Nanobody variants against a nuclear transport factor 2 family protein from Microbacterium

Target sequence: MQMGSLFADAYLAEIINERDAARRRAAIHRLIHPDIRHMSFDRLVHGREAFELRVNELVAPMTPRMRVSLRGEPEAVDNTVFFRWQMSEDDPVPLAKGGAFVVLDEGMATWFYATATLTSPVDPSLPRADRGG

Starting nanobody, numbered sequentially along the chain: QVQLVESGGGLVQAGGSLRLSCAASGFTFRLLAMAWYRQAPGKEREWVAAIYHDGRTTRYADSVKGRFTISRDNAKNTVYLQMNSLKPEDTAVYYCNVKLMSRSGIVYTYWGQGTQVTVSA

Here is the predicted structure of the unmutated complex.
């Protein structure tokens, strides 16, 4: 199942874990279909531009050493892939864990559904993302 | 507002012991993992120890295993670091840390102001 494994690896390395905006944008144009529908956490975005803004929002507050990595091997069937991920930093306690289901067209994501299980539950006293700063 | 306040640092002879405390407020302490980091002069900050919300699952950097013990008291919203068999290389400012993720996936990272630990030869 090499195409699905290649996508999962590239997505994490070149989009989520990439801190340089220009390199990330280049990877988005290679890996993400122009008509992408991406659902993550509480947000659904349509199109490559909205996807890039959403990723910028997610990555901007991450420290340089925070990483998202695979938990186990991706599972691919035909043009779909499911993979599990975790987010951590220097300490081994994961901040969050989740999974993603992705539909590919010619190696580019067209549908992307991500789920998350927070290992540190949301504190209701913290700012909500939709309140923006 | 989130606040983390470290205390208990000081000057100690090599081989000695210190107990650090971190008083936490402004968030639901009992739900979150807590960590200690340290930063020696001229070096990057490094992770030392972490404790899960259950108070039983702990992790340590290799350099402190067997010498340091992290613990927490959820009733007092306090995390502790018991440091035994201290060495001069343990000299650093010690920081309490908590990391959170919102329902929208946004990471929030909080640090205390730190407490100085100095271990003389």
């Amino acid at each position: 199942m090499q195409m699905g494994s290649l996508f999962a690896d590239a997505y994490l390395a070149e989009i989520i874990n990439e801190r340089d905006a220009a390199r990330r944008r280049a990877a988005i144009h290679r890996l993400i279909h122009p008509d992408i529908r991406h659902m993550s956490f509480d947000r659904l975005v349509h199109g490559r531009e909205a996807f890039e803004l959403r990723v910028n929002e997610l990555v901007a507050p991450m420290t340089p050493r925070m990483r998202v990595s695979l938990r186990g091997e991706p599972e691919a069937v035909d043009n779909t892939v499911f993979f599990r991920w975790q987010m951590s930093e220097d300490d081994p306690v994961p901040l969050a864990k989740g999974g993603a289901f992705v539909v590919l067209d010619e190696g580019m994501a067209t549908w992307f559904y991500a789920t998350a299980t927070l290992t540190s539950p949301v504190d209701p006293s913290l700012p909500r993302a939709d309140r923006g700063g | 507002q989130v606040q983390l306040v470290e205390s208990g640092g000081g000057l100690v002879q090599a081989g000695g012991s210190l107990r650090l405390s971190c008083a936490a407020s402004g968030f639901t302490f009992r739900l979150l993992a807590m960590a200690w980091y340290r930063q020696a002069p001229g070096k990057e900050r490094e992770w030392v120890a972490a404790i899960y919300h259950d108070g039983r699952t702990t992790r340590y950097a290799d350099s402190v295993k067997g010498r340091f013990t992290i613990s927490r008291d959820n009733a007092k919203n306090t995390v502790y670091l018991q440091m035994n068999s201290l060495k001069p290389e343990d000299t650093a400012v010690y920081y309490c840390n908590v990391k959170l993720m919102s329902r929208s996936g946004i990471v929030y990272t909080y640090w205390g102001q730190g407490t100085q630990v100095t271990v003389s030869a």

All structures here are predicted, and every outcome comes from scoring the modelled interface rather than from measurement.

The first variant changes methionine 101 to phenylalanine and valine 107 to leucine, both in the binder's CDR3, and the modelled interface improves. Met101 lies against the target's Phe41, Met87, Ala96 and Leu118, whereas Phe101 keeps only Leu118. Leu107 stays on target Met66 and trades Met87 for Pro61. Both new side chains are hydrophobic, like these surfaces, but contact is lost overall, so the gain has no clear explanation. This variant becomes the current lead.

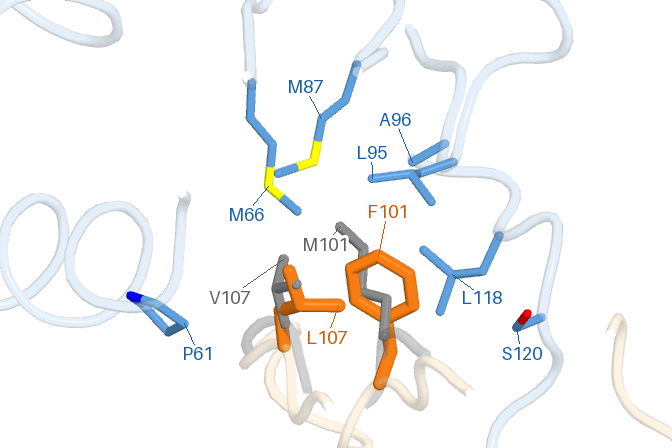
Methionine 101 to phenylalanine and valine 107 to leucine, with old side chains gray, new ones orange, and target residues including Pro61, Met66 and Leu118 blue. Here and below, any dashes link polar atoms that lie close in one sampled model; the description keeps to bonds found in a majority of the models.

Mutating leucine 32 to tyrosine in CDR1 and leucine 100 to isoleucine in CDR3 has a positive predicted effect. Tyr32 keeps the leucine's contact with target Ser120, reaches Asp123, and hydrogen bonds to the backbone of Pro121 and Asp123, which a leucine side chain cannot do. Position 100 rests on target Leu126 either way. The new bonds are a plausible cause, although the mutations are not separated. Both are carried forward.

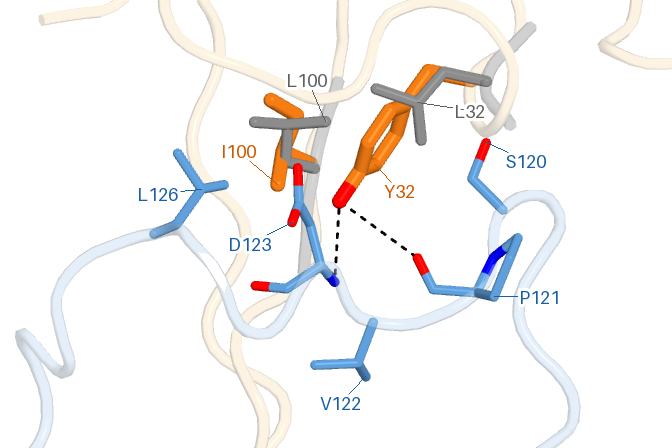
Leucine 32 to tyrosine and leucine 100 to isoleucine, with target Ser120, Pro121, Asp123 and Leu126.

With serine 102 to asparagine and leucine 107 to alanine in CDR3, the variant scores below the current lead. Ser102 hydrogen bonds to target Asp130, while Asn102 only grazes that region. Ala107 still meets target Met66 and adds a main-chain hydrogen bond to Pro61. The binder also shifts, rearranging its contacts with the target's acidic loop from Glu89 to Asp91, so the loss is hard to localize. Neither mutation is kept.

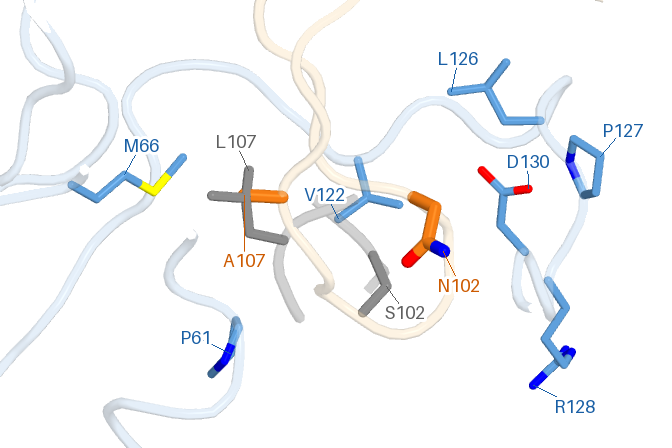
Serine 102 to asparagine and leucine 107 to alanine, with target Pro61, Met66 and Asp130.

Predicted binding is reduced by lysine 99 to tyrosine together with isoleucine 106 to valine in CDR3. Tyr99 retains the contacts with target Met66 and Leu95, but a hydrogen bond replaces the salt bridge to Glu89. Val106 touches target Glu57 as the isoleucine does. Giving up the charge pair may be the cost, along with hydrogen bonds lost from binder Tyr32 and Tyr52. The current lead stays.

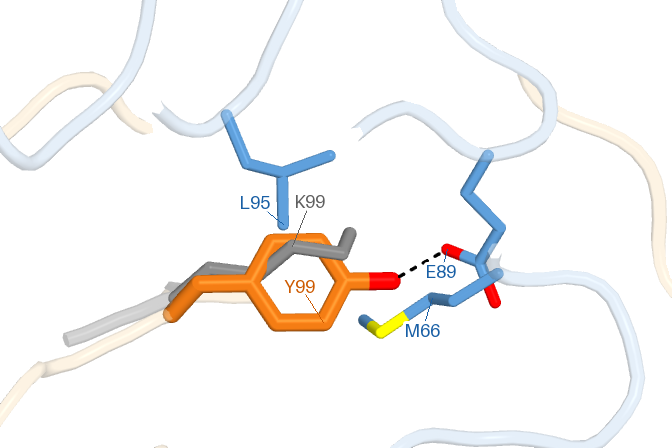
Lysine 99 to tyrosine, the old binder overlaid on the new pose, with target Met66, Glu89 and Leu95.

The single mutation isoleucine 106 to proline is inferior by the score. Pro106 keeps target Glu57 and adds Leu58, and the binder's Leu107 and Tyr108 gain contacts too, so the contacts do not account for the result. Proline restricts the backbone and lacks an amide hydrogen, which may suit this stretch of CDR3 poorly. Ile106 is retained.

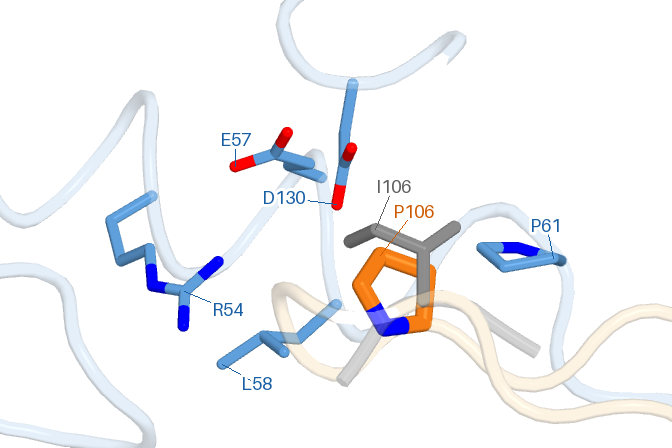
Isoleucine 106 to proline, with target Glu57, Leu58 and Pro61.

When tyrosine 32 to phenylalanine is paired with tyrosine 108 to glutamate in CDR3, the modelled interface deteriorates. Lacking the hydroxyl, Phe32 still touches target Ser120 but makes no hydrogen bonds to the backbone of Pro121 or Asp123. Glu108 gives up the tyrosine's contact with target Ala129 and finds no lasting partner. Either loss could matter, and both tyrosines stay.

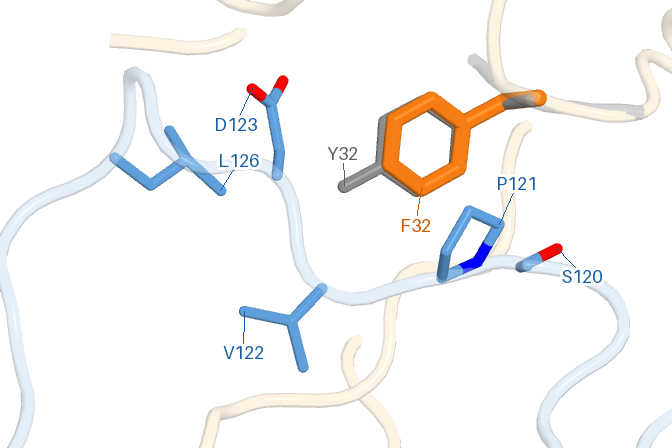
Tyrosine 32 to phenylalanine, with target Ser120, Pro121 and Asp123.

On its own, tyrosine 108 to glutamine has a negative predicted effect. Like glutamate, glutamine loses target Ala129 and settles against nothing else. Because it is neutral, the result suggests that losing the aromatic ring is costly even when no charge is introduced. The mutation is dropped.

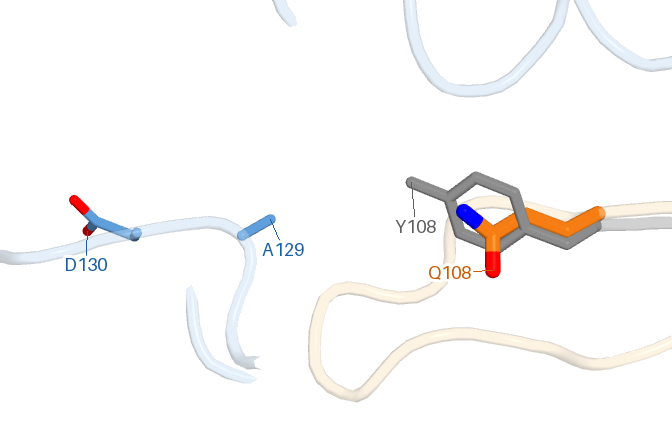
Tyrosine 108 to glutamine, with target Ala129 and Asp130.

A variant with isoleucine 100 to valine and phenylalanine 101 to tyrosine scores far below the current lead. Val100 preserves the contact with target Leu126. In the current lead, Phe101 sits among target Met87, Leu95 and Leu118, but Tyr101 holds only Leu118, and binder Tyr52 and Arg59 lose contacts with target Asp91. A hydroxyl may be poorly tolerated in the hydrophobic patch, though the smaller residue at 100 could contribute. Both mutations are discarded.

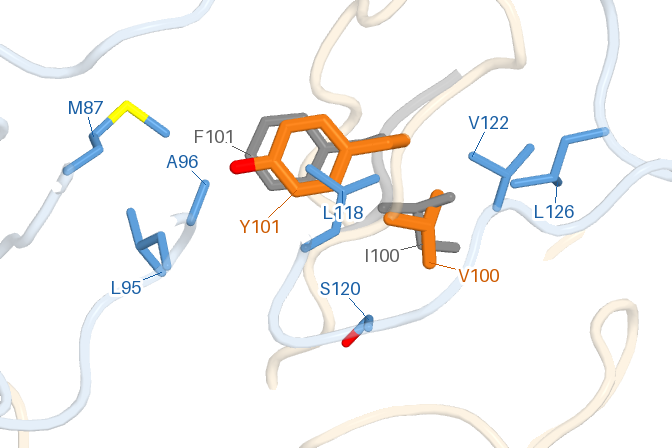
Isoleucine 100 to valine and phenylalanine 101 to tyrosine, with target Met87, Leu95, Leu118 and Leu126.

Predicted binding is improved by alanine 33 to glutamate in CDR1 with threonine 109 to serine in CDR3. Ala33 only brushes target Thr119 and Ser120, whereas Glu33 hydrogen bonds to Ser120 through its own backbone. Its carboxylate lies near target Asp91, normally a repulsive arrangement, but binder Arg59 now forms a salt bridge with Asp91. That may offset both the repulsion and binder Tyr52's lost contacts with target Asp91 and Val93. Position 109 has no consistent partner before or after. The pair enters the current lead.

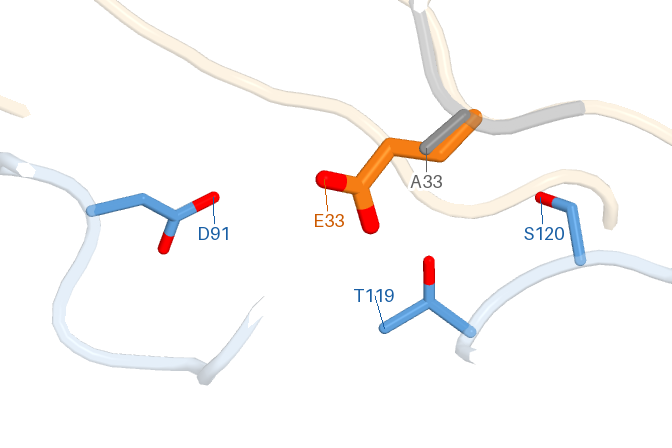
Alanine 33 to glutamate, with target Asp91, Thr119 and Ser120.

Combining phenylalanine 27 to tryptophan in CDR1 with arginine 103 to tyrosine in CDR3 has a strongly negative predicted effect. Either ring at 27 only skims target Asp123 and Leu126. Tyr103 keeps target Val122 but loses the arginine's contact with Pro124. Such small differences do not explain so large a drop, although bulkier rings or the loss of a positive charge near acidic target loops might. The current lead is unchanged.

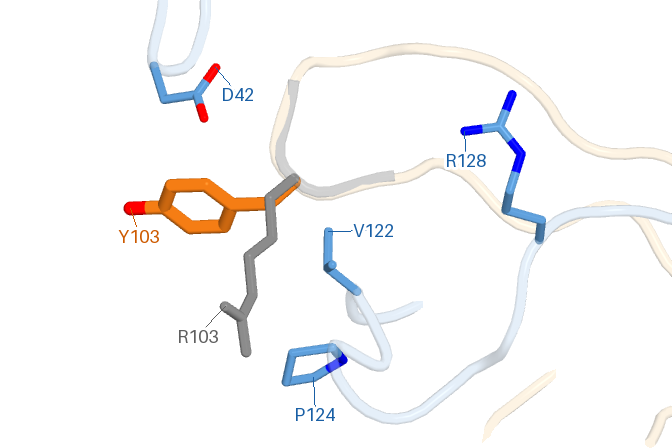
Arginine 103 to tyrosine, with target Asp42, Val122 and Pro124.

Changing tyrosine 110 to phenylalanine in CDR3 gives a variant that is superior by the score. Tyr110 has no stable contact with the target, and Phe110 only just reaches its Leu126. The larger changes are nearby: binder Ile100 meets target Asp123, Phe101 forms a backbone-to-backbone hydrogen bond with the same residue, and Ser102 settles against target Leu126, while Arg103 leaves target Val122. Removing the hydroxyl appears to act indirectly, by letting CDR3 sit differently. This is the new current lead.

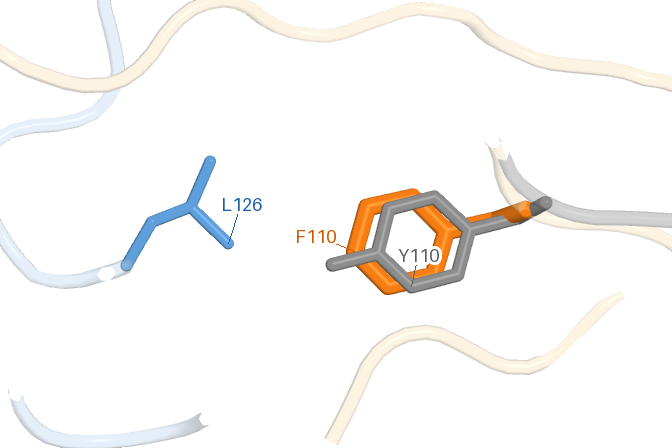
Tyrosine 110 to phenylalanine, with target Leu126.

The modelled interface deteriorates with tyrosine 32 to asparagine. In the current lead, Tyr32 lies along target Ser120 and Pro121 and hydrogen bonds to the Pro121 backbone. Asn32 is also polar but seems too short to do the same, making only glancing contact. The newly gained contacts of binder residues 100 to 102 disappear as well. Tyr32 stays.

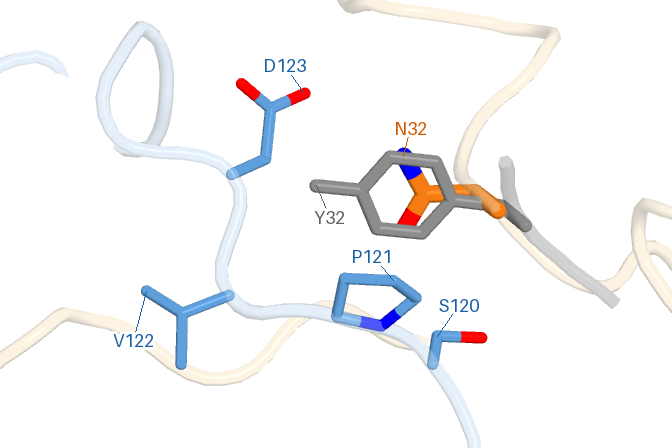
Tyrosine 32 to asparagine, with target Ser120, Pro121 and Asp123.

Shortening glutamate 33 to aspartate greatly reduces predicted binding. Asp33 hardly reaches target Thr119 and Ser120, and the backbone hydrogen bond to Ser120 is gone. Binder Arg59 loses its salt bridge with target Asp91 and its contact with Pro92, and a regained bridge from binder Lys99 to target Glu89 does not compensate. Since the charge is the same, side-chain length and geometry probably make the difference. Glu33 is kept.

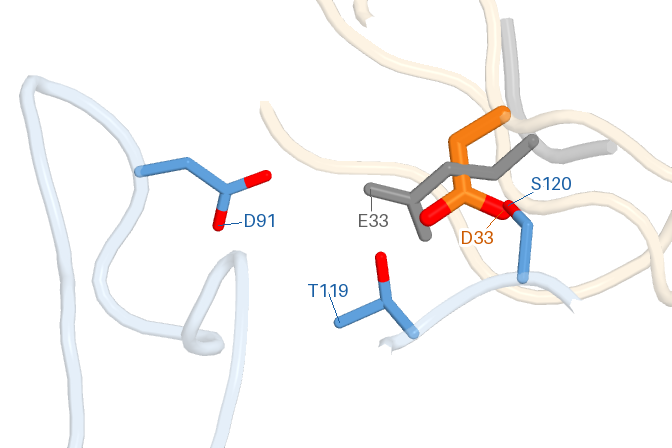
Glutamate 33 to aspartate, with target Asp91, Thr119 and Ser120.

With arginine 103 to lysine, predicted binding is essentially unchanged. Both side chains lie against target Asp42 and Pro124, which suggests that either long, flexible, positively charged residue serves here. The current lead keeps its arginine.

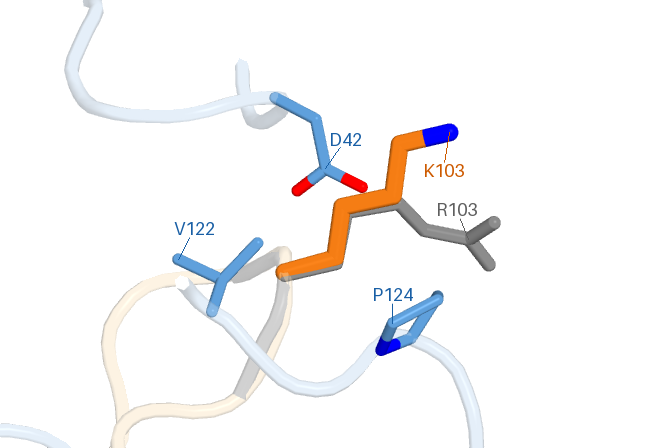
Arginine 103 to lysine, with target Asp42, Val122 and Pro124.

The variant carrying leucine 31 to phenylalanine in CDR1 and serine 104 to methionine in CDR3 is far inferior by the score. Phe31 keeps target Pro121 and adds Asp123. Met104 keeps target Arg43 and the backbone hydrogen bond to Arg54, and adds Asp130. Elsewhere, despite some gains, binder Glu33, Arg59 and Ile100 lose their holds on target Ser120, Pro92 and Asp123, respectively. The larger side chains may displace other parts of the interface, but neither can be singled out, and neither is kept.

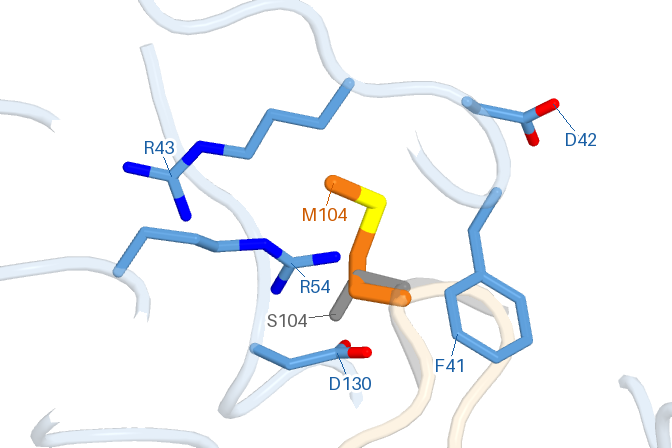
Serine 104 to methionine, with target Arg43, Arg54 and Asp130.

The best design overall carries the new residues Tyr32, Glu33, Ile100, Phe101, Leu107, Ser109 and Phe110. It scores far above the starting nanobody, and its interface is predicted with confidence.

Final sequence: QVQLVESGGGLVQAGGSLRLSCAASGFTFRLYEMAWYRQAPGKEREWVAAIYHDGRTTRYADSVKGRFTISRDNAKNTVYLQMNSLKPEDTAVYYCNVKIFSRSGILYSFWGQGTQVTVSA

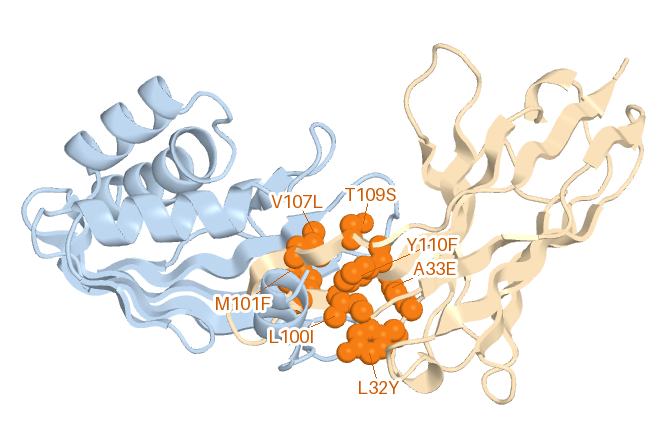
The whole final complex, with the target pale blue, the binder pale orange and side chains that differ from the start as orange spheres.

The predictions favor a binder that holds the target's stretch from Ser120 to Leu126 with both CDR1 and CDR3. In CDR1 they prefer tyrosine at 32, offering a ring and a hydrogen bond donor, and glutamate at 33, accompanied by a salt bridge from CDR2's Arg59 to target Asp91. Framework Tyr37 and Trp47 engage the same acidic loop as Arg59, though these residues are never varied.

In CDR3, the favored designs have hydrophobic side chains at 100, 101 and 107, facing target Leu126, Leu118 and Met66, respectively. They also have isoleucine at 106, an aromatic ring at 108, phenylalanine at 110, and arginine or lysine at 103. Lys99 and the small serines at 102 and 104 appear worth keeping, on the evidence of paired mutations only.

The predictions disfavor asparagine at 32, aspartate at 33, proline at 106 and glutamine at 108. Less certainly, they argue against a hydroxyl on the ring at 101 and extra bulk at 27, 31 or 104. Added local contact does not by itself mean better predicted binding, so each mutation is best judged across the whole interface.